The target is the protein with UniProt accession Q0ATU2: MLDKKARIRTSREYRNVFEKGKRLSGRFLIIYYVENALDNNRFGFITNKKIGMAVIRNRIKRQLRAIVREYQGQVKNKHDIVLVARAGIGKSSFEGMEKDYIAIMKKAGLFARNANKID

The starting binder is an antibody Fv with a heavy and a light chain: VH: QVQLVQSGAEVKKPGSSVKVSCKASGYTFTSYYMHWVRQAPGQGLEWIGYINPSTGYTRYNQKFKDKATITADESTNTAYMELSSLRSEDTAVYYCARGDEWYSDFDYWGQGTLVTVSS VL: DIQMTQSPSTLSASVGDRVTITCSASSSIYYMHWYQQKPGKAPKLLIYDASSLESGVPARFSGSGSGTEFTLTISSLQPDDFATYYCQQYNSYPLTFGQGTKVEVK

In silico complex, binder last:
Amino acid sequence: MLDKKARIRTSREYRNVFEKGKRLSGRFLIIYYVENALDNNRFGFITNKKIGMAVIRNRIKRQLRAIVREYQGQVKNKHDIVLVARAGIGKSSFEGMEKDYIAIMKKAGLFARNANKID
Amino acid sequence: QVQLVQSGAEVKKPGSSVKVSCKASGYTFTSYYMHWVRQAPGQGLEWIGYINPSTGYTRYNQKFKDKATITADESTNTAYMELSSLRSEDTAVYYCARGDEWYSDFDYWGQGTLVTVSS
Amino acid sequence: DIQMTQSPSTLSASVGDRVTITCSASSSIYYMHWYQQKPGKAPKLLIYDASSLESGVPARFSGSGSGTEFTLTISSLQPDDFATYYCQQYNSYPLTFGQGTKVEVK
Repeated sequence: MLDKKARIRTSREYRNVFEKGKRLSGRFLIIYYVENALDNNRFGFITNKKIGMAVIRNRIKRQLRAIVREYQGQVKNKHDIVLVARAGIGKSSFEGMEKDYIAIMKKAGLFARNANKID
Repeated sequence: QVQLVQSGAEVKKPGSSVKVSCKASGYTFTSYYMHWVRQAPGQGLEWIGYINPSTGYTRYNQKFKDKATITADESTNTAYMELSSLRSEDTAVYYCARGDEWYSDFDYWGQGTLVTVSS
Repeated sequence: DIQMTQSPSTLSASVGDRVTITCSASSSIYYMHWYQQKPGKAPKLLIYDASSLESGVPARFSGSGSGTEFTLTISSLQPDDFATYYCQQYNSYPLTFGQGTKVEVK
């Protein structure tokens, strides 16, 4: 799982990303991202009631955390990144979410050029 | 029951300014962003920008950055948009619209305010 | 900026017709919104995220598409459906609308 310091935790931290960050929409995900003043990345995860019941939302969050953990070594440092699950994500597979994450992160320019895949 | 009521039509001379109001009711004002959209006569819709009423943070379409100033008053549940240095091409209907933070779908709109700029 | 281009600009149709409106994005996106606007009135959200009907919208409206091409369909046009329709993207800022498609009585 993600390290404690790699998590966005407070409402203020989430709000800063949403208000000052850039936004890109993918097939299953929306990302908001902004440069931070730390020496590390932080990730946040949002699922809302439009996605489904709590069991489904918790499954989606767990899958997204696993995807982020797999690729975290490829992400440029000093960014706060919030992943927002879209309403239709319940129809996706893990592999579909993973592909969408990779595509969005590449489009955002958030992958480091020489980073190797972790795991 | 959600309602957005805008101020009345305005006739202005070139070089003057105008401030349009949008009073919200039927929901928690600070839980949604307030967007402004314009429509010139016989034309389509153009996004101007938004305000987060809970923080006062604004975002503008670059086209309107030097033209529009968006504010909100939480105590009166009212958003405002001021247009400066009015020119004839600023003649349009100006709408406020409530937007979901995540999807930017405008589910409720004000009735529109016609601003006419003529000599 | 992502440009949204609608076609046709104007469409003449009769009650009972199947009406199809398209919206093309200048770069690949997955989802967008559709709005209906009648003369002198504010736009009304019809379809969000390409294919989801907003509450209270009749089932004769449907949306589909992905990538660069999106379609709004009215399966059997009713008198209440003569209006101008707009698509809207939310992939990135600034938010942009298509130029509109006017559906008018034949």

The site on the target spans a helix carrying Arg15, Phe18 and Glu19, strands bearing Arg23, Ile30, Tyr32, Ile46 and Val84, and nearby Asn48, Lys50 and Arg86. The starting Fv, our first reference, has no reliable placement on it. Each mutant is built on the reference, meaning the best design so far, and compared with it.

All structures and binding changes here are computed, not measured in a lab. Numbering runs sequentially along each chain and follows no antibody scheme.

## Light 28, 30 and 52

Do light p.Ser28Asp, p.Tyr30Ser and p.Ser52Tyr make a weaker or stronger predicted partner? Apparently neither. The mutant fares as poorly as the reference, and neither sits definitely enough to assign contacts.

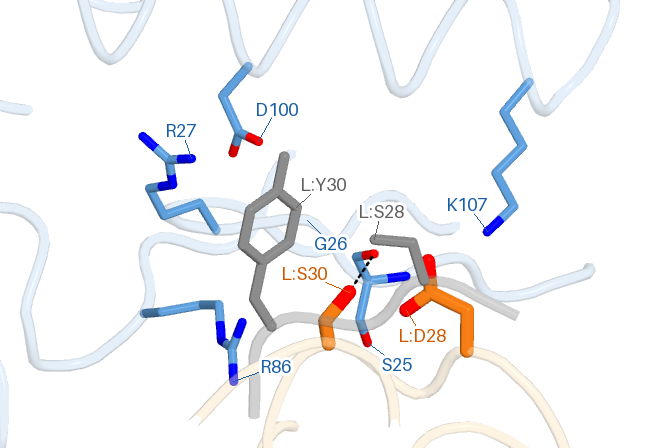
Light p.Tyr30Ser and p.Ser28Asp, with old side chains in gray, new ones in orange, and target residues including Ser25, Arg86 and Lys107 in blue. Throughout, dashed lines are the polar contacts of just the one model drawn; the text goes by what most predictions agree on, which may be fewer bonds.

## Two heavy tyrosines

What happens to predicted affinity with heavy p.Tyr57Pro and p.Tyr103Leu? It stays just as poor. The Fv's placement remains uncertain, and the reference stands.

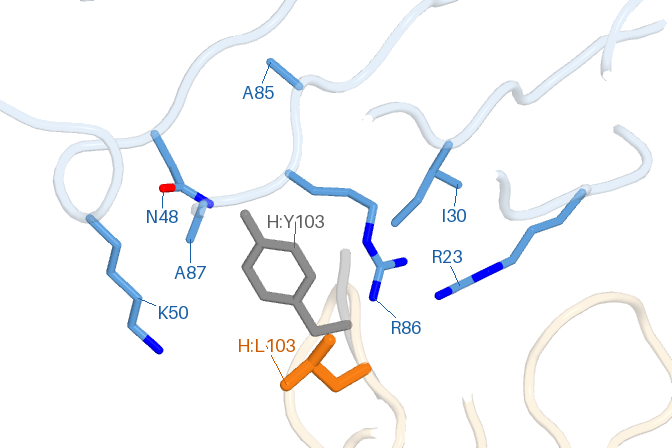
Heavy p.Tyr103Leu, with target residues including Asn48, Ala85 and Arg86.

## Heavy 104 and 105, light 30

Do heavy p.Ser104Pro and p.Asp105Glu, with light p.Tyr30Ser, improve predicted affinity? No, it is about equal, still with no trustworthy interface to inspect.

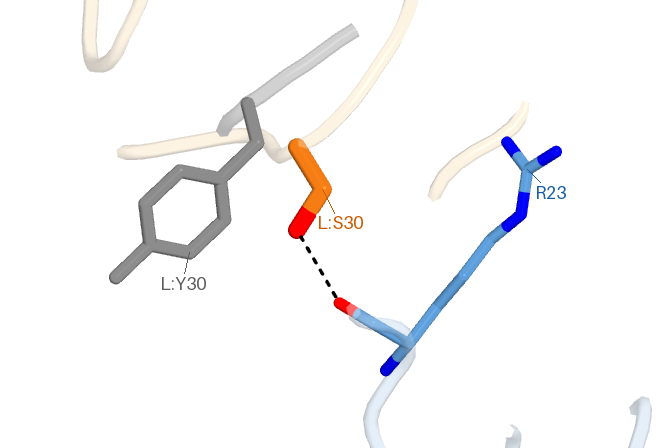
Light p.Tyr30Ser and target Arg23, with the old binder laid onto the new pose.

## Light 30 and 52

Is the mutant with light p.Tyr30Gly and p.Ser52Tyr predicted to bind more weakly or more strongly? Neither, it appears. It also fails to settle on the target, so the starting Fv remains the reference.

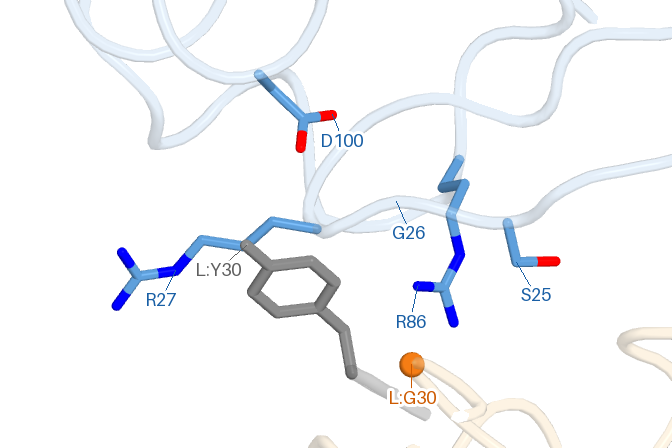
Light p.Tyr30Gly, with target residues including Ser25, Arg27 and Arg86.

## Heavy 101 and three light swaps

How does predicted affinity change when heavy p.Glu101Met joins light p.Ser28Asp, p.Tyr30Ser and p.Ser52Tyr? It rises sharply, and all four swaps enter the reference.

The Fv now has a definite position. Heavy Met101, in CDR-H3, rests against target Phe18. Light Ser30 and Tyr52 hydrogen-bond to the backbones of target Ser25 and Gly88 respectively, with Tyr52 also lying against target Ala87. Light Asp28 only grazes target Lys107.

The three light swaps achieved nothing alone, so methionine makes the difference in this background, perhaps by offering Phe18 a nonpolar neighbour. Whether it needs the other three is untested.

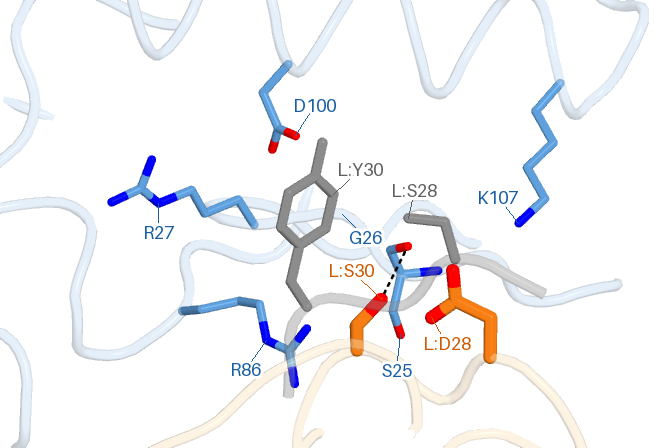
Light p.Tyr30Ser and p.Ser28Asp, with target residues including Ser25 and Lys107.

## Tryptophan at light 30

Light Ser30 nestles against target Ser25 and bonds to its backbone. Does light p.Ser30Trp give better predicted affinity? No, far poorer, and the Fv loses its defined placement. An indole probably fits badly so close to the target's backbone. Serine stays.

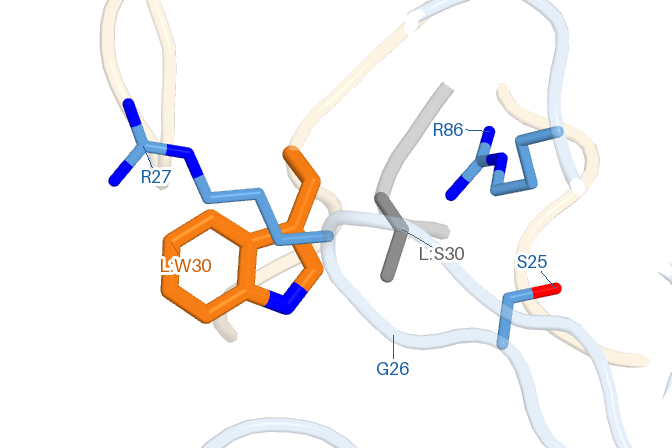
Light p.Ser30Trp, with target Ser25, Gly26, Arg27 and Arg86.

## Aspartate at light 91

Light Asn91 brushes target Arg23 and Ser25. Does light p.Asn91Asp make a weaker or stronger predicted partner? Much weaker, it appears, and the swap is dropped. An acid near arginine sounds attractive, but the mutant has no dependable placement, and asparagine's faint contacts don't explain so large a loss.

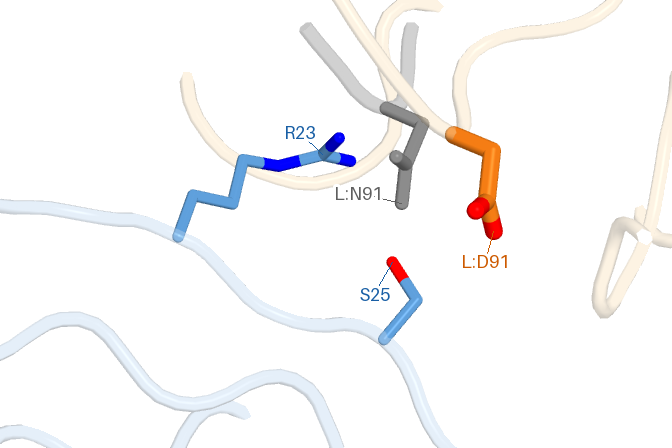
Light p.Asn91Asp, with target Arg23 and Ser25.

## Heavy 99 and 105

Heavy Gly99 makes no lasting target contact, while heavy Asp105 forms a salt bridge with target Lys50. What do heavy p.Gly99Thr and p.Asp105Tyr do to predicted affinity? It climbs a long way, and both are carried forward.

Tyr105 lies against Lys50 and hydrogen-bonds to target Asn48, while Thr99 stays off the target. Elsewhere, heavy Thr30 and Asn52 gain hydrogen bonds to target Arg15, and heavy Tyr50 meets target Phe18, as light Tyr31 and Tyr90 give up some contacts. Tyrosine may suit this spot because its ring can cover lysine's carbon chain while its hydroxyl finds a polar partner, but the two swaps cannot be credited separately.

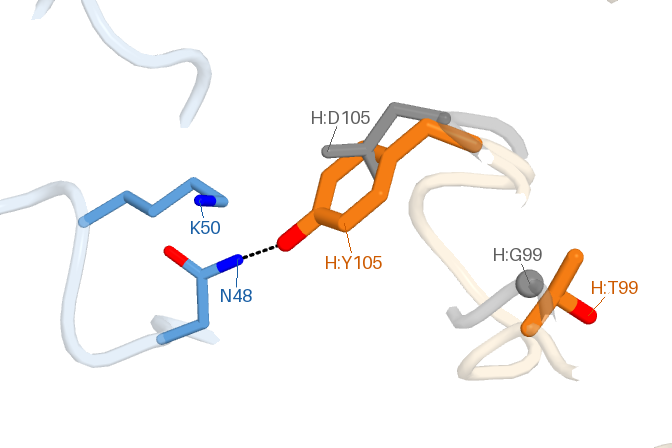
Heavy p.Asp105Tyr and p.Gly99Thr, with target Asn48 and Lys50.

## Glutamate at light 31

Light Tyr31 leans on target Arg23 and Ile30. Does light p.Tyr31Glu beat the reference in predicted affinity? No, it is poorer, so tyrosine stays.

Glu31 forms a salt bridge with Arg23 and still touches Ile30. A few contacts appear elsewhere, but heavy Thr30, Asn52 and Tyr50 lose theirs with target Arg15 and Phe18. The new charge pair may shift the Fv at the expense of its hold on the helix.

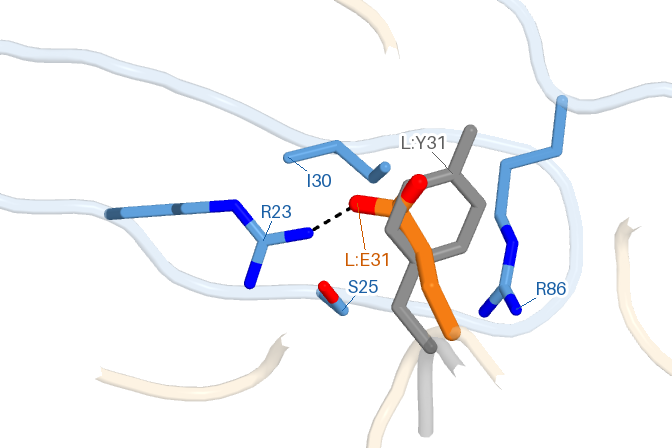
Light p.Tyr31Glu, with target Arg23, Ser25, Ile30 and Arg86.

## Heavy 106 and light 91

Heavy Phe106 has no consistent target contact, and light Asn91 skims target Arg23 and Ser25. Do heavy p.Phe106Met and light p.Asn91Asp weaken or strengthen modelled binding? They weaken it, and the reference stands.

Met106 stays off the target, and Asp91 bonds to Arg23 through its own backbone, without a salt bridge. Heavy Tyr103 gains contact with target Ile46, but the same three heavy contacts with target Arg15 and Phe18 vanish, again suggesting that the hold on the helix matters.

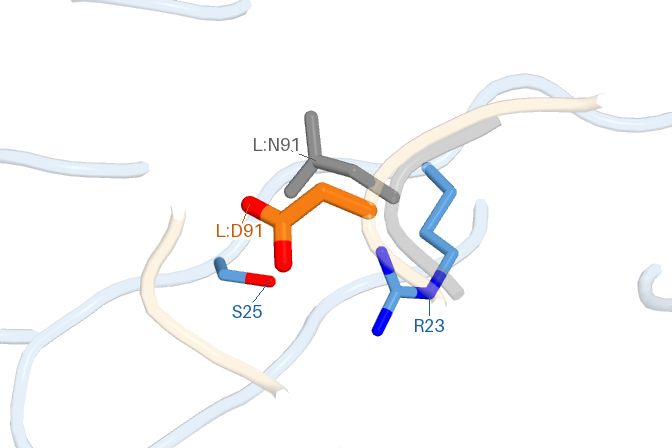
Light p.Asn91Asp, with target Arg23 and Ser25.

## Serine at light 28

Light Asp28 now has no regular partner on the target. How does predicted affinity respond to light p.Asp28Ser? It holds steady, and the reference is unchanged. Serine finds no partner either, so the charge seems dispensable. A new hydrogen bond from heavy Ser54 to target Arg15 brings no evident benefit.

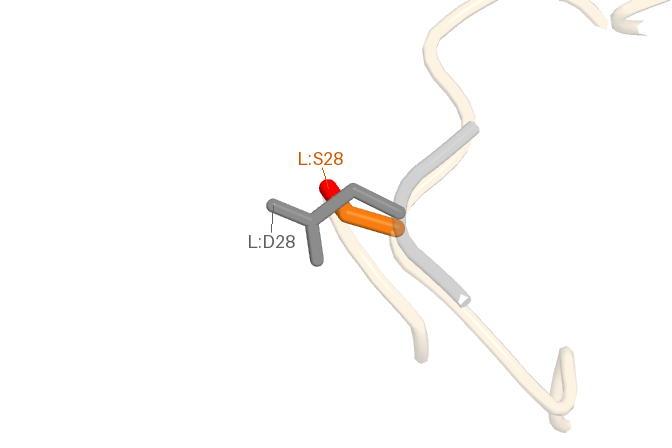
Light p.Asp28Ser, with no target residue close enough to be drawn.

## Heavy 57 and 101

Heavy Tyr57 rests on target Glu19, and heavy Met101 on target Arg15 and Phe18. Do heavy p.Tyr57Phe and p.Met101Glu give better predicted affinity? Yes, and this mutant becomes the reference.

Phe57 keeps the Glu19 contact. Glu101 still touches Phe18 and adds a salt bridge to Arg15, which heavy Ser31 and Tyr33 now also engage, while light Tyr90 loses a bond to target Tyr32. The salt bridge is a plausible cause, though neither swap is isolated. Glutamate was also here in the poor starting design, so it may pay off only once other residues position the loop.

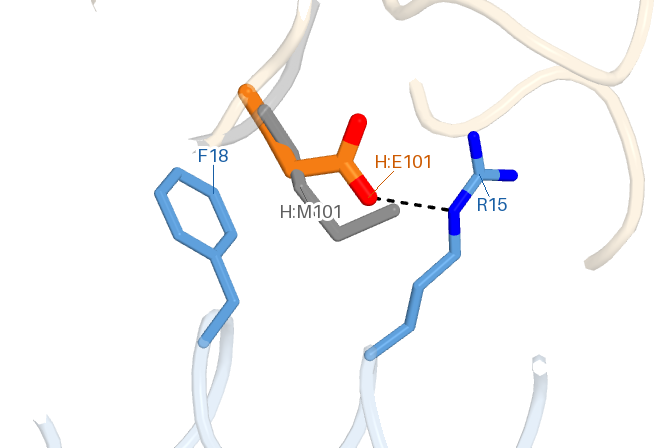
Heavy p.Met101Glu, with target Arg15 and Phe18.

## Five swaps across both chains

Heavy Ser104, Phe106 and Tyr108 and light Ser28 make no persistent target contact, and light Ser92 just reaches target Arg23. Do heavy p.Ser104Gly, p.Phe106Met and p.Tyr108Val, with light p.Asp28Ser and p.Ser92Asp, make a weaker or stronger predicted partner? Stronger, it appears, and all five are kept.

Asp92 only grazes Arg23 and the others remain off the target, so contacts don't explain the gain. An effect on the shape of CDR-H3 is one possibility.

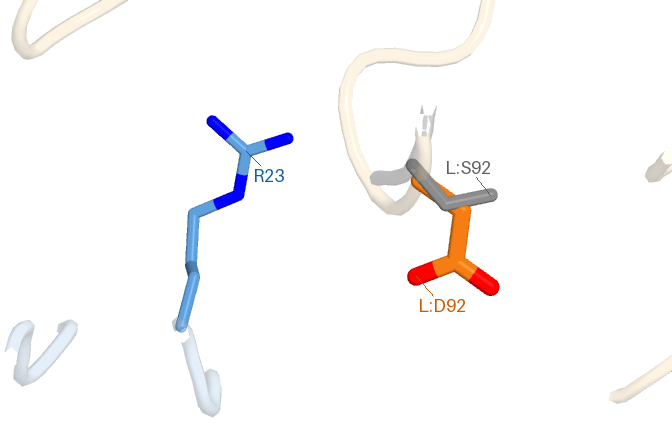
Light p.Ser92Asp, with target Arg23.

## Heavy 57, light 91 and 93

Heavy Phe57 sits against target Glu19, the backbone of light Asn91 bonds to target Arg23, and light Tyr93 brushes target Phe18 and Arg23. Where does predicted affinity go with heavy p.Phe57Tyr plus light p.Asn91Asp and p.Tyr93Trp? It rises slightly, and all three join the reference.

Tyr57 contacts both Glu19 and target Lys20, Trp93 settles against Phe18, and Asp91 only skims Arg23. The added aromatic packing may outweigh the lost hydrogen bond. Asp91 featured in two earlier losses and may simply be tolerated here.

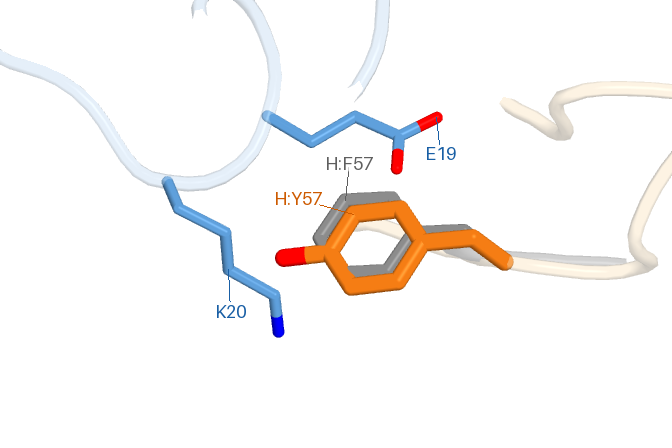
Heavy p.Phe57Tyr, with target Glu19 and Lys20.

## Heavy 32, light 30 and 92

Heavy Tyr32 grazes target Arg15, the backbone of light Ser30 bonds to target Arg86, and light Asp92 now lacks a lasting contact. Do heavy p.Tyr32Asn with light p.Ser30Gly and p.Asp92Ser improve predicted affinity? No, it is about equal, and none is kept.

Gly30 preserves the backbone bond, which needs no side chain. Asn32 and Ser92 make only marginal contact with Arg15 and Arg23 respectively, which may be why little changes, although light Tyr90 loses its bond to Arg23.

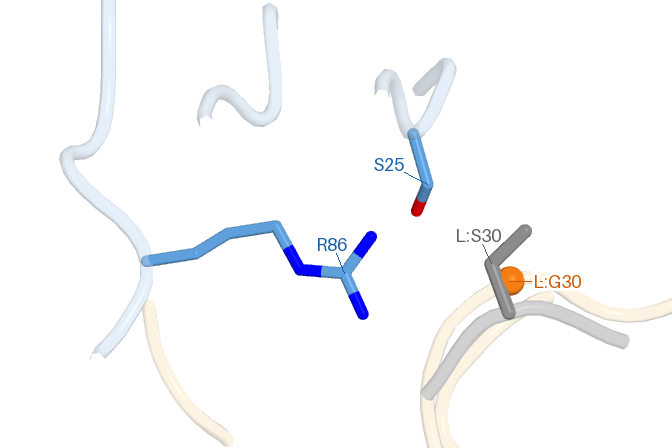
Light p.Ser30Gly, with target Ser25 and Arg86.

## What the predictions favor

The best design is the mutant that introduced light Trp93: VH: QVQLVQSGAEVKKPGSSVKVSCKASGYTFTSYYMHWVRQAPGQGLEWIGYINPSTGYTRYNQKFKDKATITADESTNTAYMELSSLRSEDTAVYYCARTDEWYGYMDVWGQGTLVTVSS VL: DIQMTQSPSTLSASVGDRVTITCSASSSISYMHWYQQKPGKAPKLLIYDASYLESGVPARFSGSGSGTEFTLTISSLQPDDFATYYCQQYDDWPLTFGQGTKVEVK

It carries heavy p.Gly99Thr, p.Ser104Gly, p.Asp105Tyr, p.Phe106Met and p.Tyr108Val, and light p.Tyr30Ser, p.Ser52Tyr, p.Asn91Asp, p.Ser92Asp and p.Tyr93Trp. Its interface is confidently modelled, and its predicted binding is far better than the starting Fv's.

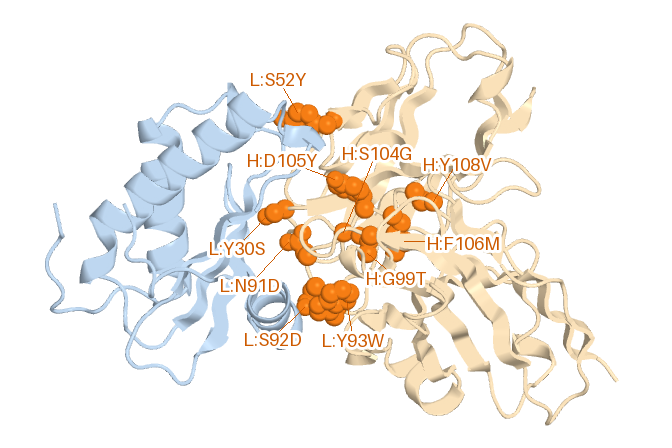
The whole final complex, with the target in pale blue, the binder in pale orange, and side chains that differ from the start as orange spheres.

The predictions favor an aromatic CDR-H3. Heavy Trp102, never swapped, covers target Tyr14, Phe18, Tyr32, Ile46, Val82 and Val84. Heavy Tyr103 lies along target residues 46 to 48, and heavy Tyr105 reaches target Asn48 and Lys50.

On the helix, they favor surrounding target Phe18 with rings, at heavy 33 and 50 and light 93. Target Arg15 takes hydrogen bonds from heavy 30, 31 and 52 and, in a well-seated Fv, a salt bridge from heavy Glu101. On the light chain, the models prefer a small residue at 30 and tyrosine at 31, with Tyr52 against target Ala87, and Asp49 and Glu54 paired with target Arg86 and Lys50.

They argue against bulk at light 30 and against adding acids merely because the target is basic. Glutamate at light 31 and aspartate at light 91 each lower predicted affinity when introduced alone, and a new salt bridge seems a poor trade if it loosens the hold on target Arg15 and Phe18.